The target is a DUF3499 family protein from Actinomycetota.

Target sequence: MAPNCYRCGKTASAWMAIDYQNRRVWLWDINITAPHEVLSALCRHHADHLAPPIKWTLFDRRNVTEMFQSDKESGAA

Starting nanobody, numbered sequentially like the target: QVQLVETGGGLVQAGGSLRLSCAASGNISSILIDGWFRQAPGKQRELVAAIASSGRTSYADSVKGRFTISRDNTKGSVYLQMNSLKPEDTAVYYCAAWRVTESGTLSAYWGRGTQVTVSS

Modelled complex:
């Protein structure tokens, strides 16, 4: 089931993560493999118009492919 | 790189409690999501609990009200408080972290796991 934008309720197309320690906001496409239930969902409109707080930086990583990502350790292997 | 080490597993009677700890080392300042997963023999690994750097949490339905995930932001340590344990909670528990890399990609790192056994 597709998540809904927390601002307007329309279909979300992005996940937003807030990194308070480093004052950074991250955006990714909806199809990430992380536990996205703890992230905020945004529609394209609200993702496109996202403004970070004063002295914060927005990192927009939508449309970045992970096709070259190497395997990561998933346990003792 | 991030290395994760779980501690706190063991044998406990049903109704008992355990607290799992996940110590993280390496480039931990860029971890955005931490999680606990578990895998029982013959079953798929399942998410138990997750916590974002924002403090938001999520839990599997089977553990809501019994388990609590928390994070010490200064150490980067992640904890899972497990109360009212049931034999069905018996599994290897893995901590996991999702770190943003220097290139801006979101990559997962996994610990080696700790056994939790709940006897009736």

Every structure and binding outcome described here was computed, not measured.

The first trial changed the starting nanobody's Thr57 to Ile in CDR2 and Tyr109 to Trp in CDR3, and the pair was predicted to be tolerated. Position 57 only grazed the target's Val38 with either side chain, and neither aromatic at 109 made lasting contact. The starting design remained the reference, the best design so far.

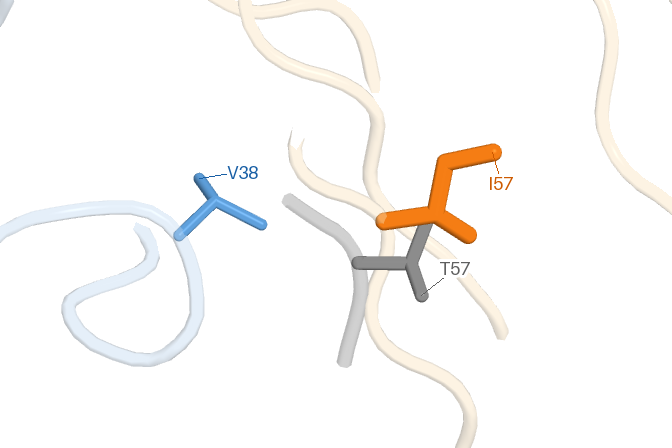
Thr57 to Ile near the target's Val38, with the old side chain gray, the new one orange and target residues blue. Each close-up shows one of several predicted models, with close polar atoms joined by dashes; some don't hold up in repeat predictions, and the text doesn't count them.

Trial 2 combined Leu32 to Asp in CDR1 with Ser54 to Thr in CDR2. Predicted affinity fell sharply, and no reliable pose emerged. Leu32 had rested against the target's Asp19, Trp26 and Trp28, whereas Ser54 was peripheral. A carboxylate probably suits neither those rings nor a neighboring acid, though the changes were not separated.

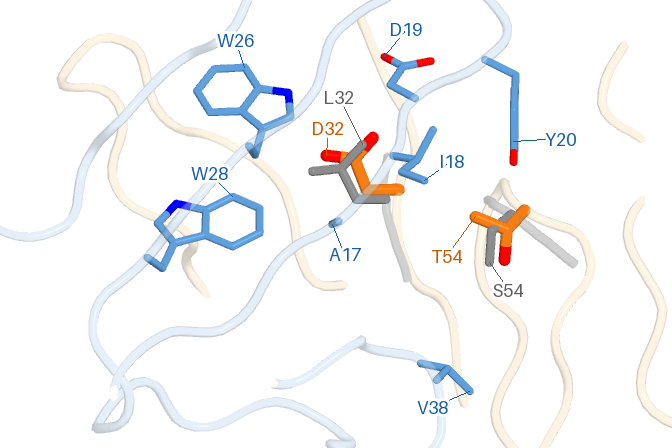
Leu32 to Asp and Ser54 to Thr, with target residues including Ile18, Asp19, Trp26 and Trp28.

Ile28 to Thr, in CDR1, left predicted affinity about level in trial 3. Neither side chain engaged the target steadily, which may explain why a smaller, more polar residue mattered so little.

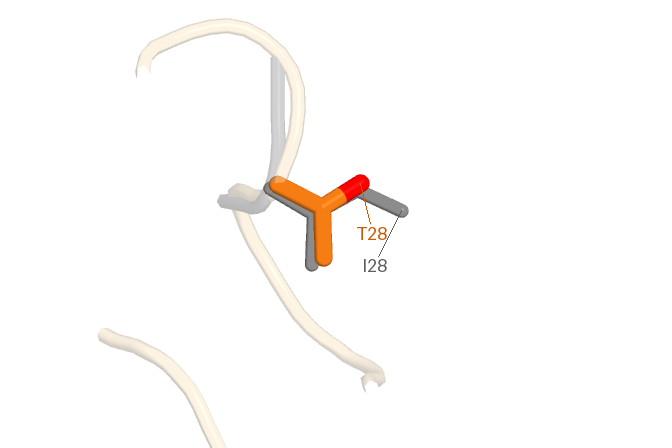
Ile28 to Thr, with no target residue close enough to draw.

Trial 4 paired Gly104 to Asn with Leu106 to Lys in CDR3, and was predicted to be severely damaging. Gly104 had sat at the interface's edge and Leu106 against the target's Trp28, but the variant could not be placed with confidence. Charging a hydrophobic contact and restricting a flexible glycine were both plausible causes.

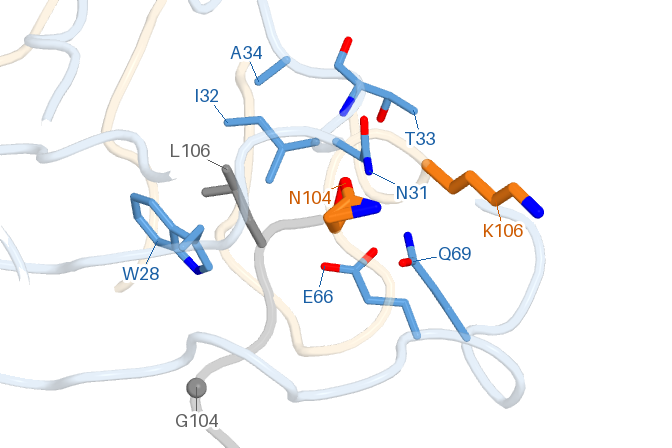
Gly104 to Asn and Leu106 to Lys, laid onto the earlier pose near the target's Trp28, Ile32 and Glu66.

With Leu106 to Ile alone, in trial 5, predicted affinity again dropped steeply. Isoleucine kept the target's Trp28 and reached its Ile32, but the pose shifted and the binder's Leu32 lost the target's Asp19. Since these side chains differ in where they branch, the site seemed to require shape as well as hydrophobicity.

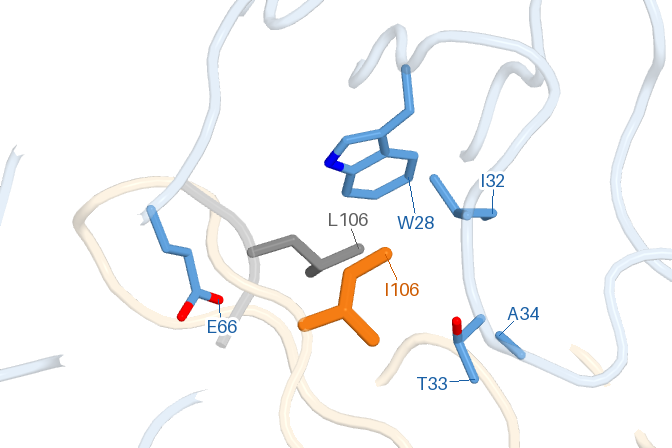
Leu106 to Ile beside the target's Trp28, Ile32 and Ala34.

Trial 6, Leu32 to Phe, was predicted to be highly damaging. The ring stayed on the target's Trp26 and Trp28 and traded Asp19 for Ala17 and Leu39, while the backbone hydrogen bond from the binder's Ser29 to the target's Asn22 disappeared. The extra bulk may have displaced CDR1.

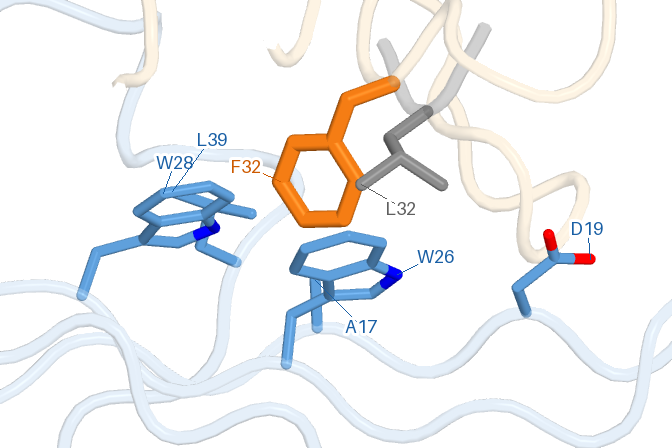
Leu32 to Phe among the target's Ala17, Asp19, Trp26, Trp28 and Leu39.

Thr57 to Ile returned in trial 7 with Ser107 to Thr in CDR3, and predicted affinity hardly moved. Position 57 still skimmed the target's Val38, and 107 remained unengaged. The binder's Ala50 exchanged the target's Pro35 for Val38, with no evident net benefit.

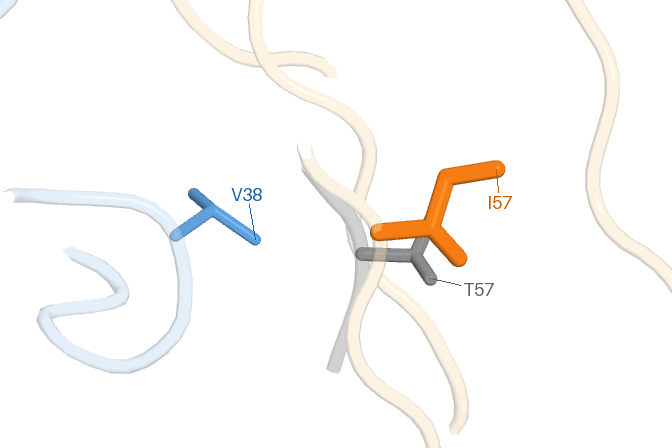
Thr57 to Ile next to the target's Val38.

In trial 8, Val100 to Pro in CDR3 was predicted to be advantageous. Both residues lay against the target's Trp26, so the contacts did not explain the gain. Proline restricts the backbone and sits well on aromatic rings, and it may have steadied the loop in a suitable shape. This variant became the reference.

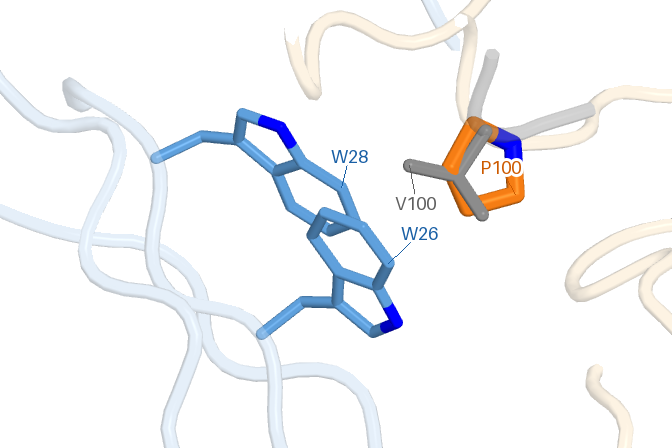
Val100 to Pro beside the target's Trp26 and Trp28.

Trial 9 changed Thr105 to Asp in CDR3 and was predicted to be tolerated. Threonine had only brushed the target's Trp28 and Glu66, and aspartate found no stable partner, so there was apparently little to lose.

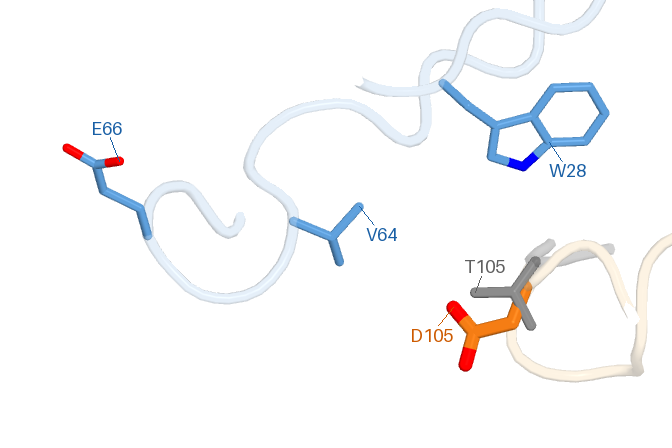
Thr105 to Asp near the target's Trp28, Val64 and Glu66.

Arg56 to Val in CDR2, trial 10, left predicted affinity essentially unchanged. Valine preserved the contact with the target's Val38 but gave up arginine's hydrogen bond to the Leu39 backbone. That bond seemed dispensable, or was offset by the binder's Ser54 settling against the target's Tyr20.

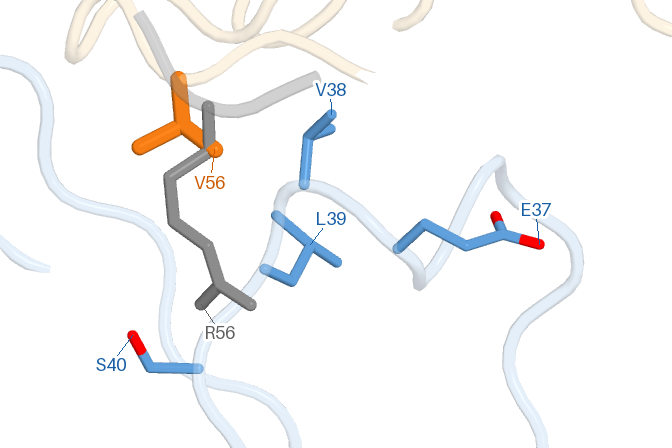
Arg56 to Val beside the target's Glu37, Val38, Leu39 and Ser40.

Trial 11 joined Ser29 to Thr in CDR1 with Thr105 to Phe, a combination predicted to be tolerated. The hydrogen bond to the target's Asn22 survived, as it used the binder's backbone. Phenylalanine added packing on the target's Val64 and Thr65, but this brought no overall gain, and the reference stayed.

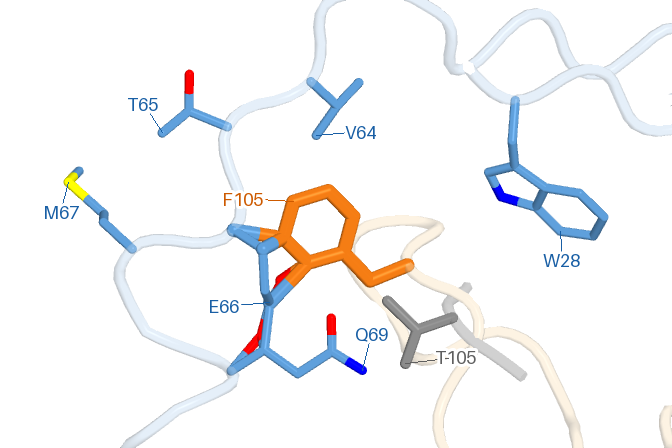
Thr105 to Phe near the target's Val64, Thr65 and Glu66.

Predicted affinity fell with Arg56 to Tyr and Gly104 to Asp in trial 12. Tyrosine held the target's Val38 but lost the bond to Leu39. Aspartate kept the backbone hydrogen bond to the target's Trp28 that glycine made in the current reference, touched Trp26 and formed a salt bridge with Arg61. Valine had lost the same Leu39 bond harmlessly, so tyrosine's bulk or the loss of glycine seemed likelier causes.

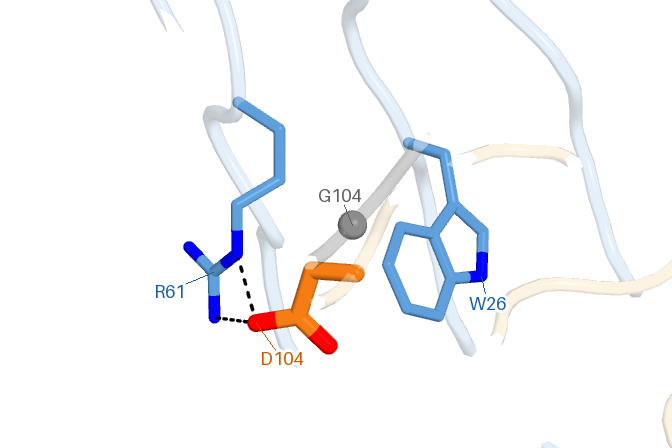
Gly104 to Asp by the target's Trp26 and Arg61, with the old binder laid onto the new pose.

Trial 13 tested Ser53 to Trp in CDR2, again with Gly104 to Asp, and was predicted to be badly damaging. Tryptophan exchanged serine's hydrogen bond to the target's Ile18 backbone for packing on Tyr20 and Gln21. The pose moved, and Asp104 bridged to the target's Arg61 without bonding to Trp28. Either change could have contributed, though a large ring probably fits poorly so near the target's backbone.

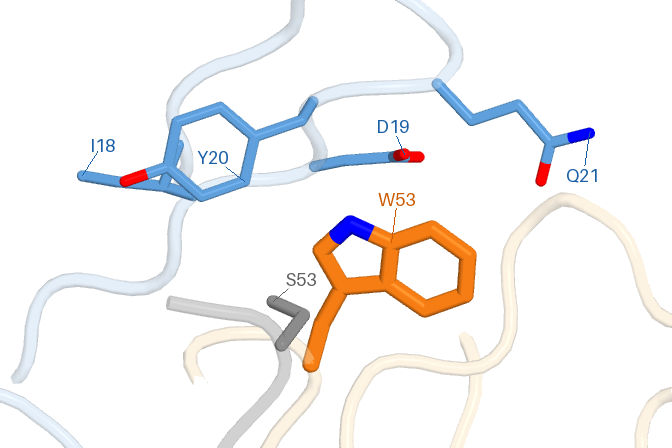
Ser53 to Trp beside the target's Ile18, Asp19, Tyr20 and Gln21.

Leu32 to Gln with Pro100 to Glu, in trial 14, sent predicted affinity far lower. Glutamine made no persistent contact, and glutamate left the target's Trp26 for a salt bridge with Arg61. The binder shifted, losing hydrogen bonds to the target's Asn22, Ile18 and Trp28. An ion pair apparently could not replace the nonpolar packing on the tryptophans.

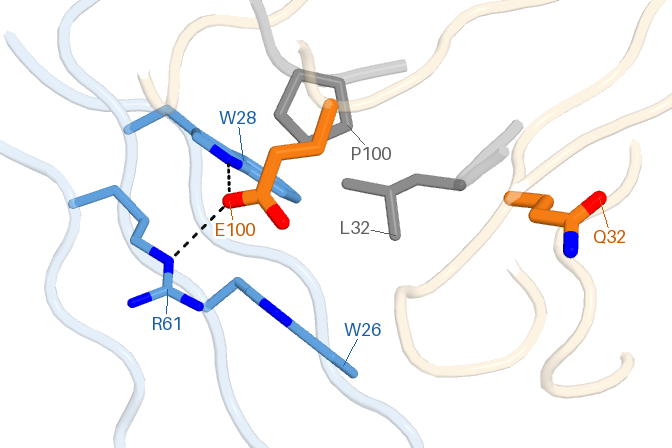
Leu32 to Gln and Pro100 to Glu near the target's Trp26, Trp28 and Arg61, with the old binder laid onto the new pose.

Trial 15 changed Trp98 to Leu in CDR3, and the predicted damage was severe. Tryptophan had covered the target's Ala34 and Pro35, while leucine yielded no trustworthy pose. This patch probably needs a broad, flat ring.

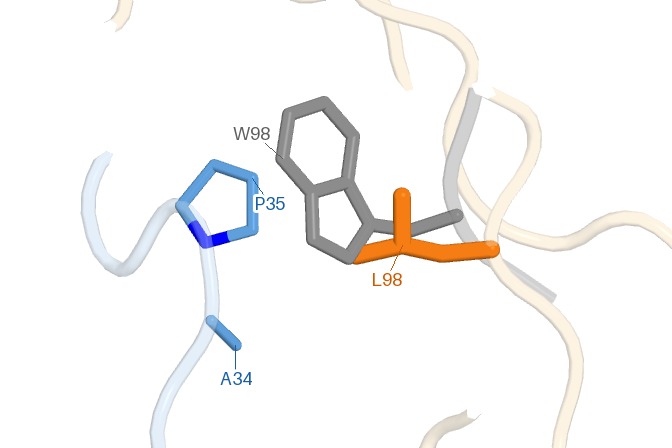
Trp98 to Leu by the target's Ala34 and Pro35.

For Leu32 to Met, in trial 16, predicted affinity fell a long way. Methionine retained the target's Trp26 and Trp28 but not Asp19, and the binder's Ser29 again lost its bond to the target's Asn22. Together with the phenylalanine result, this suggested that leucine's compact, branched shape helps seat CDR1.

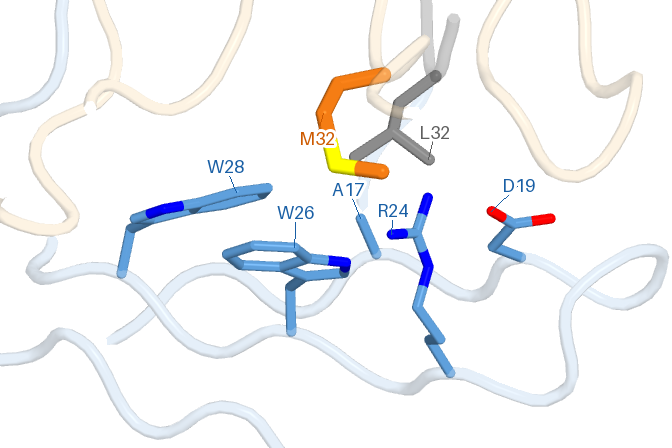
Leu32 to Met among the target's Asp19, Trp26 and Trp28.

Trial 17 combined Leu32 to Lys with Ser103 to Leu in CDR3 and was predicted to be strongly damaging. No dependable pose was found, although lysine might in principle have paired with the target's Asp19. Ser103 had merely skirted the target's Arg61, Val64 and Glu66, making the loss of Leu32 the likelier, though unproven, cause.

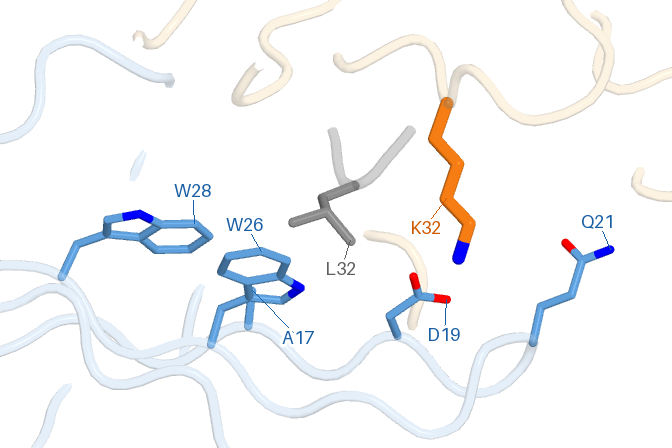
Leu32 to Lys, laid onto the earlier pose near the target's Asp19, Trp26 and Trp28.

With Ile51 to Ala and Thr57 to Ile, both in CDR2, predicted affinity rose in trial 18. Alanine gave up a faint contact with the target's Val38, which position 57 still only grazed. Nearby, the binder's Ala50 gained packing on Val38, and its Ser54 and Arg56 gained hydrogen bonds to the target's backbone at Ile18 and Glu37, respectively. The loop may have settled more closely. The Ala50 and Ser54 contacts had also appeared in trial 1 without benefit, and Ala51 was never tested alone, so credit went to the pair. Both changes entered the reference.

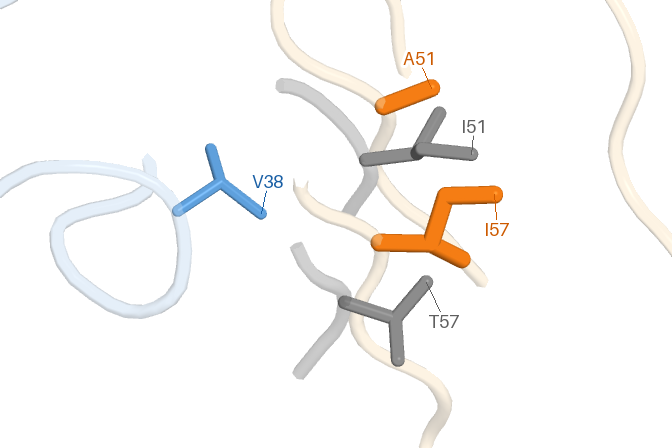
Ile51 to Ala and Thr57 to Ile near the target's Val38.

Trial 19 made Ser29 to Ala and Leu106 to Phe, and predicted affinity dropped heavily. Alanine kept the backbone bond to the target's Asn22. Phenylalanine extended from the target's Trp28 to Ile32 and Ala34, but the binder's Thr105 lost the target's Val64. A poor fit at 106 would agree with the isoleucine result, though this trial did not isolate it.

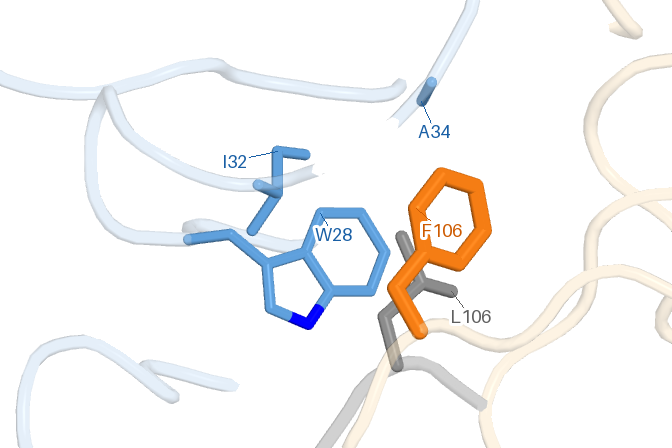
Leu106 to Phe against the target's Trp28, Ile32 and Ala34.

The best design was that of trial 18, carrying Ile51 to Ala, Thr57 to Ile and Val100 to Pro. Its predicted affinity was far above that of the start, and its interface was modelled with moderate confidence.

Final sequence: QVQLVETGGGLVQAGGSLRLSCAASGNISSILIDGWFRQAPGKQRELVAAAASSGRISYADSVKGRFTISRDNTKGSVYLQMNSLKPEDTAVYYCAAWRPTESGTLSAYWGRGTQVTVSS

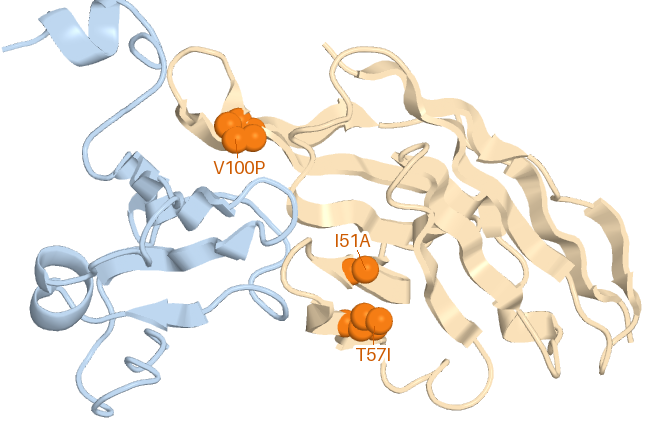
The final complex, with the target pale blue, the binder pale orange and the changed side chains as orange spheres.

The predictions favor closely fitted nonpolar side chains on the target's Trp26 and Trp28: leucine at binder positions 32 and 106, and proline at 100. They also favor Trp98 over the target's Ala34 and Pro35. The binder's Ile33, Ala50 and Ala52 covered the target's neighboring patch around Val38, but were never varied. In CDR2, the predictions support Ala51 with Ile57, and keeping the small Ser53 that bonds to the target's Ile18 backbone. Gly104 also appears worth keeping, although it was only changed in pairs.

Binder positions 28, 57, 105, 107 and 109 accepted the replacements tried, as did 56 with valine and 29 with threonine. The predictions argue against polar or charged residues on the target's tryptophans, even modest changes of shape at 32 or 106, and shrinking Trp98. They also warn against choosing a change simply because it adds contacts, since every variant with a new salt bridge to the target's Arg61 had lower predicted affinity.